# Designing a minibinder for a YqcC-like protein

The target was a YqcC-like domain-containing protein from an unclassified Alteromonas.

Target sequence: MSYIALSAALDVLAITMQKANLWPEQVPTKEALQSSEPFAIDTMPFESWLAFIFIPKMRMIVDEKMPIPPMNIAPAAEVYLHLTNEDSAGKGVVEQLQRIDAIAKQYQVSFKNSDGKYS

Starting binder sequence: MSEARRRRLRRVFRRVTRLLRRLAGRRYPYAGGLSEFVFPSYLMEDLREFLSRRRGPVESFPEMFRRLAEMSDEELERFLREFEEEMEREEQ

Backbone model:
């Protein structure tokens, strides 16, 4: 259901990033990974936040059946990846993030009392 | 695209994201604050419309960011302050 769909979407996201040459070659430092800013925007490129913070955190949520948080990532990715890469390079990544955003929205609606604003 | 232009675009994106998340936090309070995974896209549309009214049509968010990145730092901060003031008037 939601966790199975999220797990599959995370797998496709990672593969899509790799095939588009958007998977980062450098691992962020421990200090960079401890950013308190949204999307770690002060310490790393957006692609690095996806690969080394977002995806691992979502996999932990899936593995431990933790509440799926509210999210709306695809609009940020659309802007950032389009501006900083060749035309269309990020399109597949944005599409997978749209799917992940939708899975999180569906989770919030289904449970009504999870950490979202629906009861 | 040059590395300098890429760095400029990142810096502008960071500045705008921080502003929009601060404004969103005032309008959509959430227990424990705004989720770290939420980009407030509705305020980005407001910013696009604001830019379009003042500097000519802007049809997409990437174009908006290109335009913002062409401003000097002084122009950008003045523009963003005017936007913030507009959003505050709408809250009255």
């Amino acid at each position: 259901m939601s966790y199975i769909a999220l797990s599959a979407a995370l797998d496709v996201l990672a593969i899509t990033m790799q095939k588009a040459n958007l998977w980062p070659e450098q691992v962020p430092t421990k200090e960079a990974l401890q950013s308190s800013e949204p999307f770690a925007i002060d310490t790393m490129p957006f692609e690095s936040w996806l690969a080394f913070i977002f995806i691992p955190k979502m996999r932990m949520i899936v593995d431990e059946k933790m509440p799926i948080p509210p999210m709306n990532i695809a609009p940020a990715a659309e802007v950032y990846l389009h501006l900083t890469n060749e035309d269309s390079a990020g399109k597949g990544v944005v599409e997978q993030l749209q799917r992940i955003d939708a899975i999180a929205k569906q989770y919030q609606v289904s449970f009504k009392n999870s950490d979202g604003k629906y009861s | 695209m040059s590395e300098a232009r890429r760095r400029r675009l990142r810096r502008v994106f960071r500045r705008v994201t921080r502003l929009l998340r601060r404004l969103a936090g005032r309008r959509y309070p959430y227990a424990g604050g705004l989720s770290e995974f939420v980009f407030p896209s509705y305020l980005m549309e407001d910013l696009r419309e604001f830019l379009s009214r003042r500097r000519g049509p802007v049809e997409s968010f990437p174009e908006m960011f290109r335009r913002l990145a062409e401003m000097s730092d002084e122009e950008l901060e003045r523009f963003l302050r005017e936007f913030e003031e507009e959003m505050e008037r709408e809250e009255q």

All structures and outcomes here were predicted by computer, and none was confirmed by experiment.

1. Predicted engagement of the target waned in the variant carrying the binder replacements Thr17Ser and Ser41Ala. In helix 1, Thr17 had rested against target Phe39 and Ile41, whereas the smaller serine met target Pro38 instead. In helix 2, Ala41 stayed against target Pro75 but lacked the hydroxyl that had hydrogen-bonded to target Asn72. This variant alone could not separate the two effects, and the starting design remained the baseline.

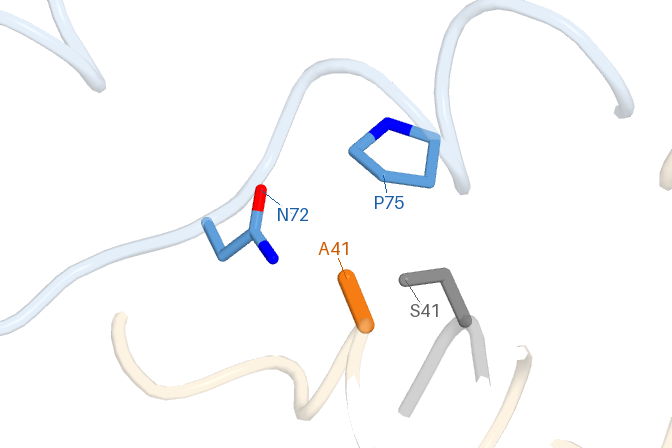
Ser41Ala beside target Asn72 and Pro75, with the old side chain in gray, the new one in orange and target residues in blue. These views use one predicted model apiece and draw its polar contacts as dashes; the text goes by what most predictions agree on, which may be fewer bonds.

2. With Phe65Met applied, binding was predicted to hold steady. The helix 3 phenylalanine had covered target Val79 and Leu83, while methionine reached only Leu83, and binder Arg6 lost touch with target Thr84. A flexible nonpolar chain seemed an adequate substitute for the ring, but without a gain it was not kept.

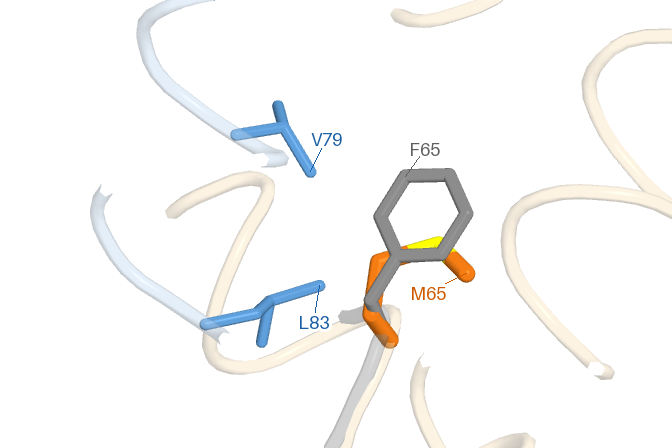
Phe65Met with target Val79 and Leu83.

3. The Arg66Gln variant matched the baseline in computed affinity. Arg66, in helix 3, had only grazed target His82 and Leu83, and glutamine just brushed Leu83. The charge probably mattered little this far toward the edge of the interface, and the baseline stayed as it was.

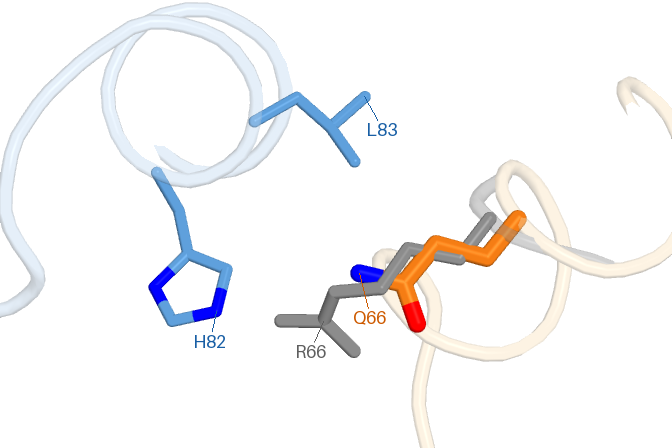
Arg66Gln near target His82 and Leu83.

4. Modelled engagement was essentially unchanged with Phe37His and Phe61Ile together, although the binder shifted on the target. Phe37, in the binder's loop, had nestled among largely nonpolar target residues, including Trp49, Phe54, Met58 and Met71. Histidine instead hydrogen-bonded to target Trp49 and to the target backbone at Ser35, Glu37, Phe39 and Ala40. In helix 3, position 61 traded target Val79 for Pro75. New polar contacts may have offset the lost burial, and neither replacement was carried forward.

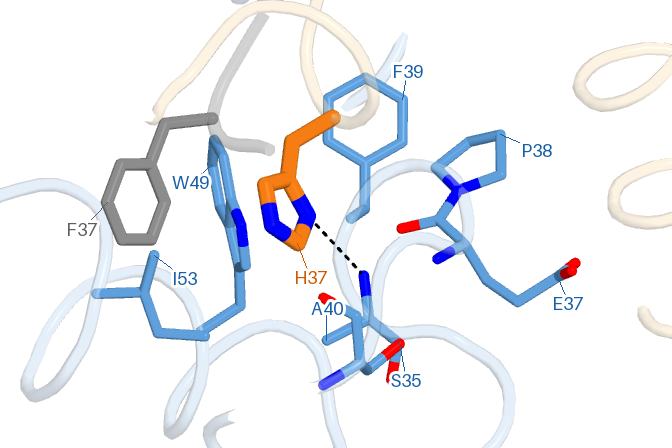
Phe37His, with the old binder overlaid on the new pose, near target Ser35, Glu37, Phe39, Ala40 and Trp49.

5. With Phe13Gln in place, predicted binding was reduced. The helix 1 ring had sat among target Ile41, Ala76, Val79 and Tyr80. Glutamine kept Val79 and Tyr80 and hydrogen-bonded to the Val79 backbone, but gave up the rest, while binder Phe39 lost its backbone pairing with target Asn72. A polar amide was probably a poor exchange for a broad ring on this hydrophobic patch, and Phe13 stayed.

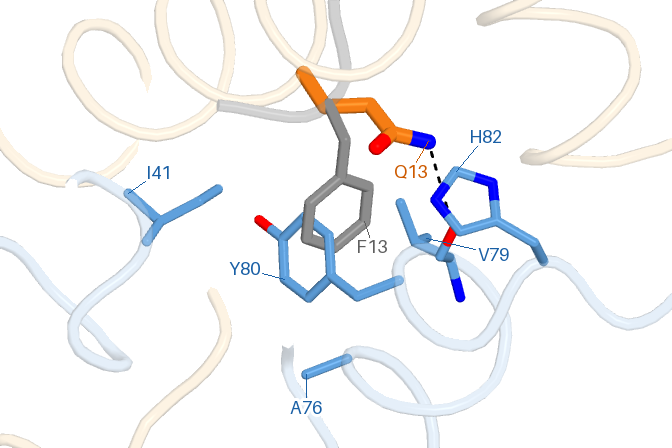
Phe13Gln among target Ile41, Ala76, Val79 and Tyr80.

6. The Arg10Lys variant had about the same expected affinity as the baseline. Like arginine, the helix 1 lysine lay against target Tyr80, and it also reached target Thr84. Both residues offer a long chain with a positive tip, which may explain the tie. The baseline kept its arginine.

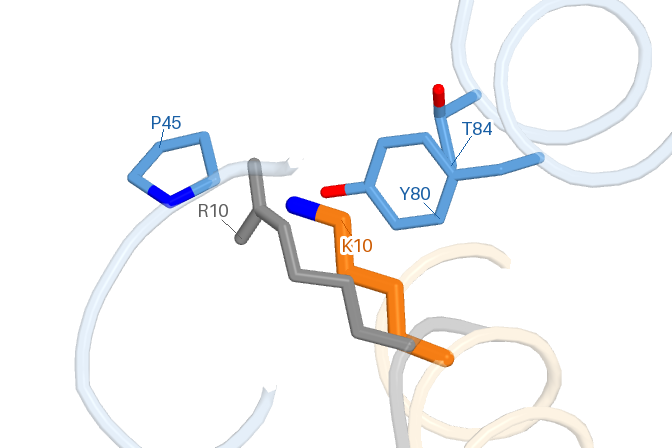
Arg10Lys with target Pro45, Tyr80 and Thr84.

7. Engagement of the target by the Phe65Arg variant weakened in the prediction. Arginine left the ring's nonpolar partners, target Val79 and Leu83, to lean on target His82 and hydrogen-bond to the backbone of target Glu78. Binder Phe13 also lost target Ile41 and Ala76. Since methionine had been tolerated, position 65 appeared to need hydrophobic character more than a ring. The replacement was dropped.

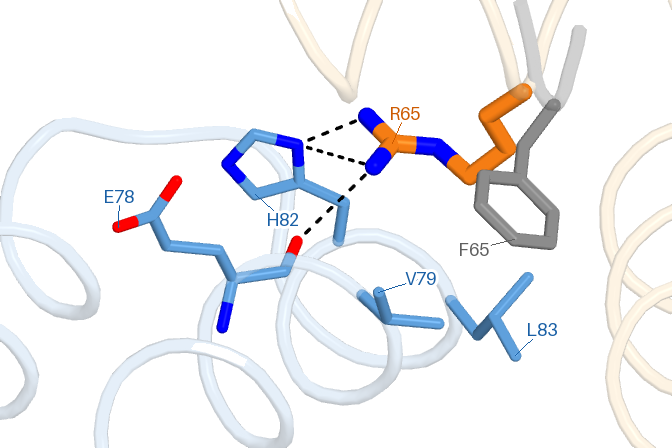
Phe65Arg beside target Glu78, Val79, His82 and Leu83.

8. With Glu36Arg applied, binding was predicted to fall. The loop glutamate had formed a salt bridge with target Lys57, whereas arginine hydrogen-bonded to the backbone of target Ser35. Nearby, the binder's own Ser35 let go of target Pro70, and binder Phe37 lost target Ile73. A bulky positive residue near the target's lysine may have unsettled the loop, and Glu36 was retained.

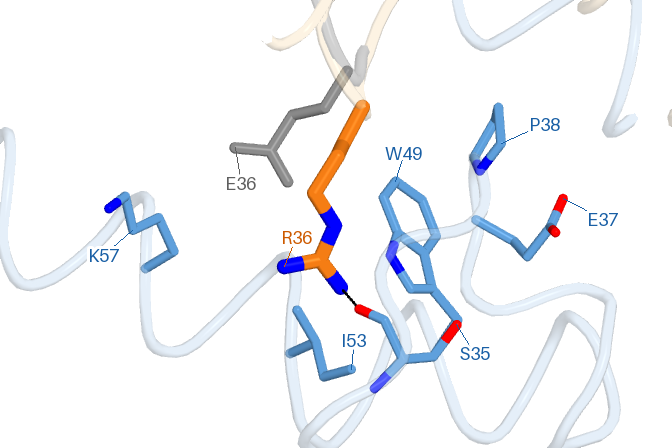
Glu36Arg near target Ser35, Glu37, Trp49 and Lys57.

9. The Arg21Met variant rose above the baseline in computed affinity. Arg21, in helix 1, had contacted target Pro38, and methionine extended that contact to target Phe39. Binder Arg14 gained a hydrogen bond to the backbone of target Ile41, and binder Arg18 settled against the same residue, though the loop lost some contact with target Pro70 and Pro75. An uncharged, greasy chain plausibly suited the proline and phenyl rings better. This variant became the baseline.

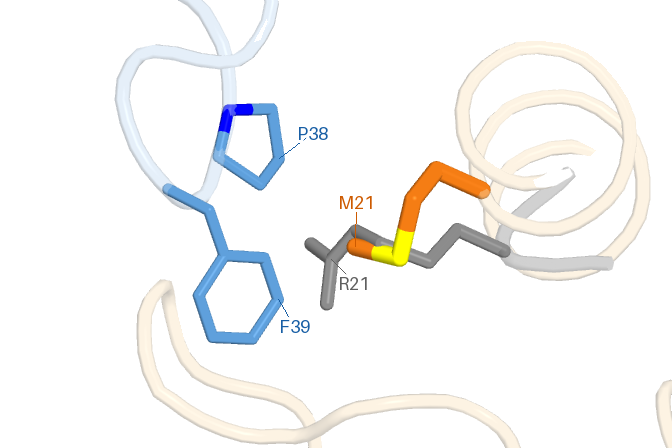
Arg21Met with target Pro38 and Phe39.

10. Predicted engagement intensified with Phe37Tyr and Phe61Asn together. Tyrosine held the loop's place among target Trp49, Phe54, Met58, Pro69 and Met71 and preserved the backbone pairing with target Asn72. Asn61 only skimmed target Val79, where phenylalanine had made firm contact. Binder Met44 gained contact with that valine, while binder Glu36 lost its salt bridge to target Lys57. The contacts did not clearly explain the gain, and neither replacement could be credited alone. Both joined the baseline.

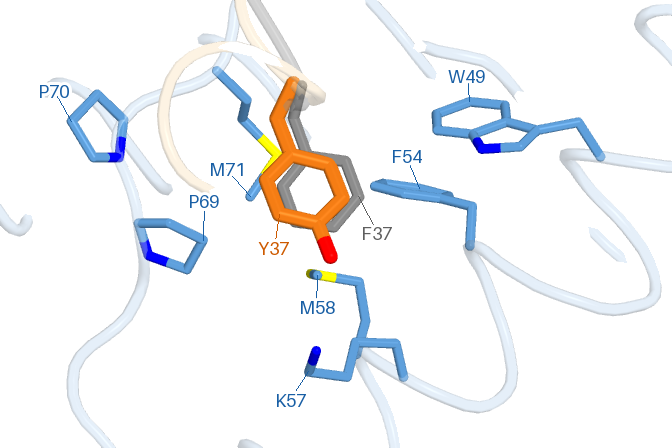
Phe37Tyr among target Trp49, Phe54, Met58, Pro69 and Met71.

11. With Met44Gln applied, modelled binding was reduced. The helix 2 methionine had lain across target Pro75 and Val79, which glutamine scarcely reached. Binder Met21 also lost target Phe39, and binder Tyr37 lost target Met58. Glutamine is close to methionine in size, so its polarity was the likelier problem on this nonpolar surface. Met44 stayed.

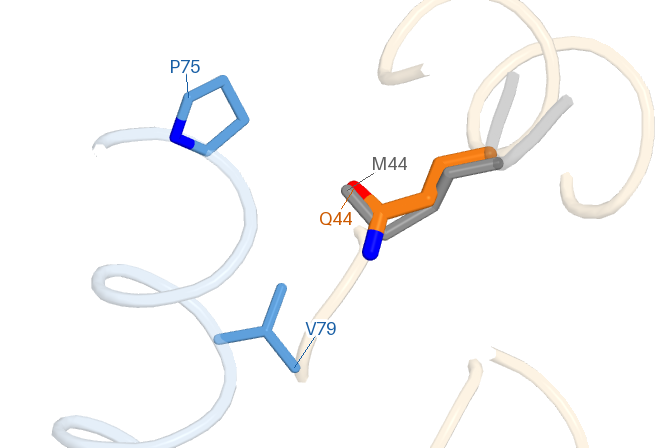
Met44Gln beside target Pro75 and Val79.

12. The Pro62Val variant showed higher predicted affinity than the baseline. Old and new residues both rested against target His82, so the contacts offered no explanation. Exchanging proline's rigid ring for a small branched side chain might have let helix 3 sit more comfortably. Val62 was carried forward.

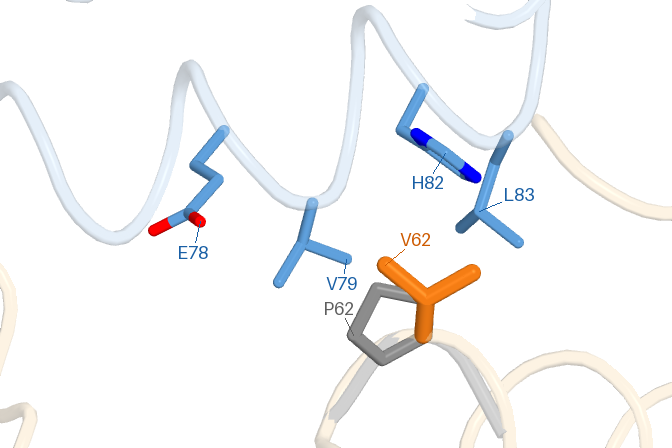
Pro62Val near target Glu78, Val79, His82 and Leu83.

13. When Met44Gln was tried on the updated baseline, computed engagement waned again. Methionine's contact with target Val79 gave way to glancing approaches to that residue and target Pro75. A new contact between binder Leu34 and target Pro70 evidently did not compensate. The repeat strengthened the case for a nonpolar residue at position 44, and the baseline was unchanged.

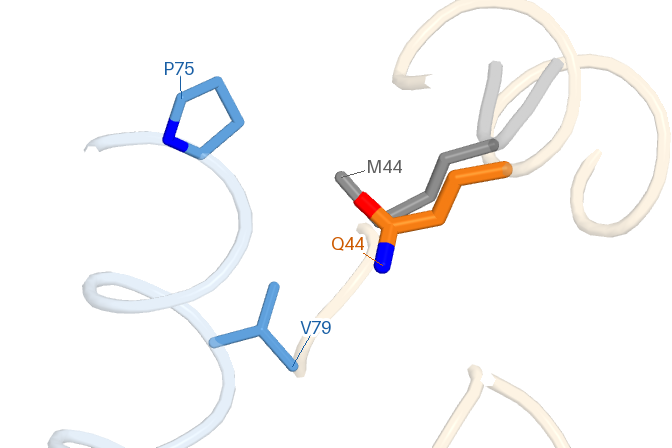
Met44Gln with target Pro75 and Val79.

14. With Phe13Met in place, binding was expected to weaken. Methionine kept target Tyr80 and reached target Leu83, but left target Ala76 and Val79. Along helix 1, Thr17 gained a hydrogen bond to target Tyr80, while Arg10 lost its own and Arg14 lost its bond to the target Ile41 backbone. Taken with the glutamine result, this suggested that the ring's shape mattered as well as its hydrophobicity. Phe13 was retained.

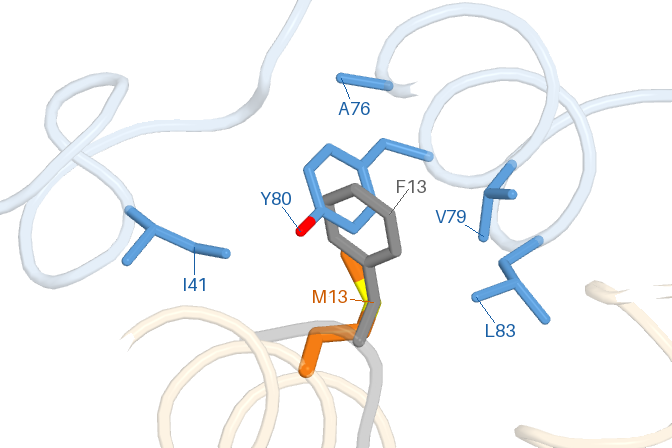
Phe13Met among target Ala76, Val79, Tyr80 and Leu83.

15. The variant with Ser41Ala alone was level with the baseline in modelled affinity. Alanine again kept target Pro75 and gave up the hydrogen bond to target Asn72, so that bond appeared dispensable. This pointed to Thr17Ser as the likelier cause of the first variant's decline, although the baseline had changed in between. The alanine was not adopted.

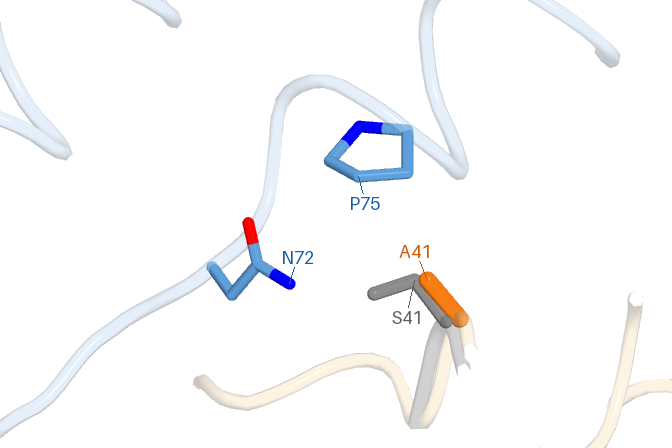
Ser41Ala with target Asn72 and Pro75.

16. Predicted engagement fell sharply with Met21Glu and Glu36Thr together. Glu21 kept target Pro38 but lost target Phe39, and binder Arg14, Thr17 and Arg18 all lost contacts with target Ile41. Position 36 made only faint contact before and after. A negative charge against nonpolar rings, loosening helix 1, was a plausible cause, but neither replacement was tested alone. Both were discarded.

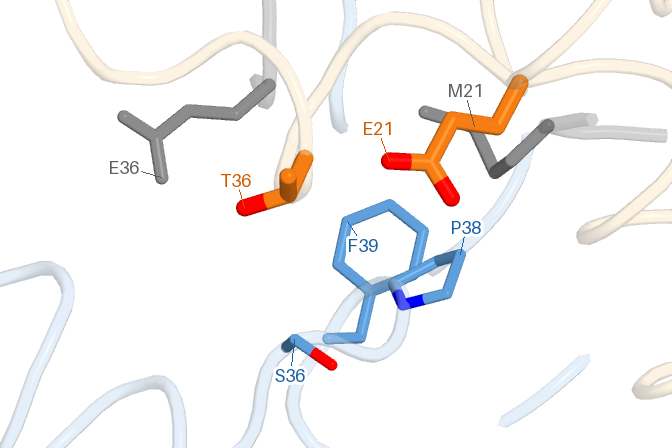
Met21Glu and Glu36Thr near target Ser36, Pro38 and Phe39.

17. With Val62Trp applied, computed binding was reduced. Tryptophan met target His82 just as valine had, and the backbone of binder Met1 even gained a hydrogen bond to target Glu86, so the contacts did not account for the decline. The large indole may simply have fitted this part of helix 3 less well. Val62 stayed.

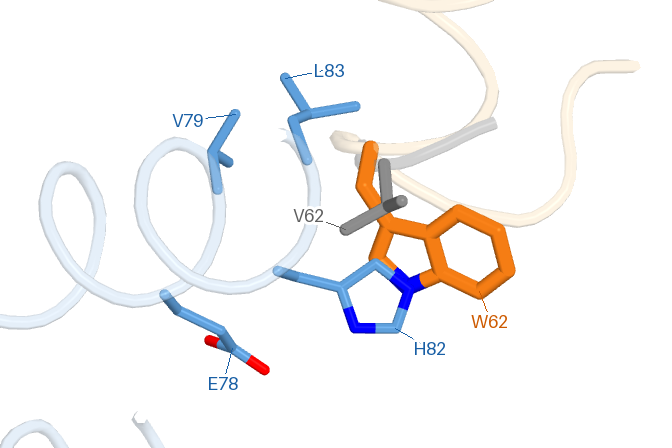
Val62Trp beside target Glu78, Val79, His82 and Leu83.

18. The Leu9Arg variant exceeded the baseline in predicted affinity. Leucine, in helix 1, had leaned on target Leu83. Arginine preserved that contact and added a hydrogen bond to the same residue's backbone. Leu83 lay near the end of a target helix, where carbonyl groups are often free to accept such bonds, which may explain the gain. Arg9 entered the baseline.

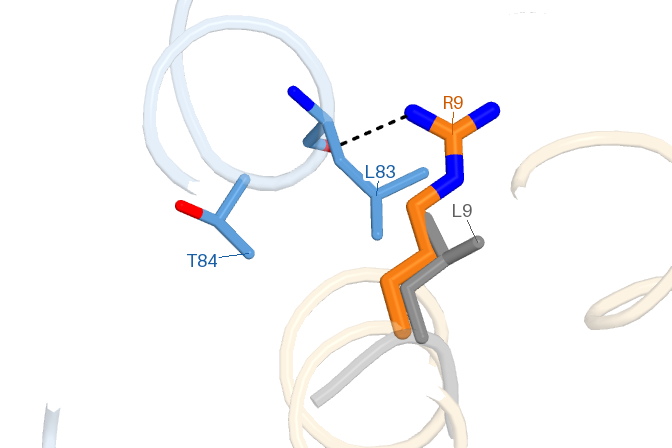
Leu9Arg with target Leu83 and Thr84.

19. Modelled engagement persisted unchanged in the Glu36Gln variant. By now the loop glutamate had no salt bridge and only brushed target Pro38 and Phe39. Glutamine did likewise and also grazed target Trp49. The negative charge seemed unnecessary in this setting, but removing it brought no gain, and the replacement was not kept.

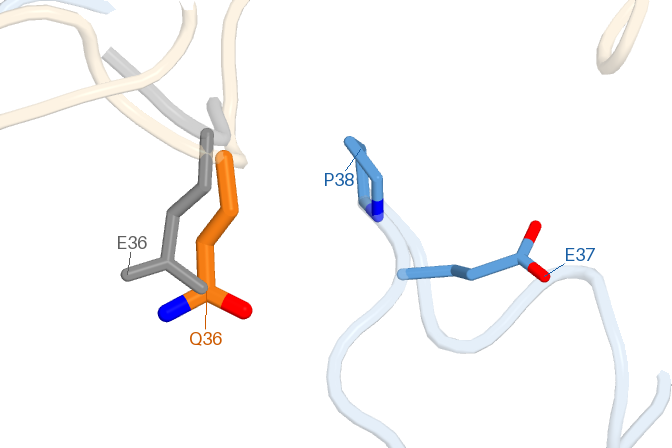
Glu36Gln near target Glu37 and Pro38.

The best design overall was variant 18, which combined Leu9Arg, Arg21Met, Phe37Tyr, Phe61Asn and Pro62Val. Its predicted binding was far better than that of the starting design, and its interface was modelled with confidence.

Final binder sequence: MSEARRRRRRRVFRRVTRLLMRLAGRRYPYAGGLSEYVFPSYLMEDLREFLSRRRGPVESNVEMFRRLAEMSDEELERFLREFEEEMEREEQ

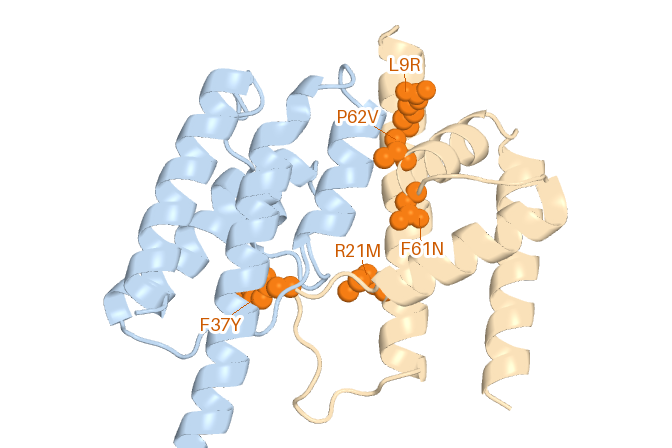
The whole final complex, with the target in pale blue, the binder in pale orange and side chains that differ from the start as orange spheres.

Against this target, the predictions favored a nonpolar core. On the binder, that meant phenylalanine at position 13 against target Ile41, Val79 and Tyr80, methionine at 44 over target Pro75 and Val79, and phenylalanine or methionine at 65 by target Leu83. They also favored methionine at 21 against target Pro38 and Phe39, and probably threonine at 17. Beside target His82, valine at 62 fared better than proline or tryptophan.

The favored loop set an aromatic ring at binder position 37 among target Trp49, Phe54 and Met58, with the backbone of binder residues 37 and 39 paired to target Asn72. Tyrosine at 37 was tested only alongside asparagine at 61. Helix 1 arginines supplied polar contacts around the core, with the clearest evidence at position 9, where arginine added a bond to the target backbone without giving up the existing contact. Binder positions 10, 41 and 66 tolerated the mild replacements tried.

The predictions argued against losing the ring at binder position 13, placing polar or charged side chains at 44 or 65, adding great bulk at 62, or putting arginine at 36. A negative charge at 21 also looked unfavorable, though it was seen only as part of a pair.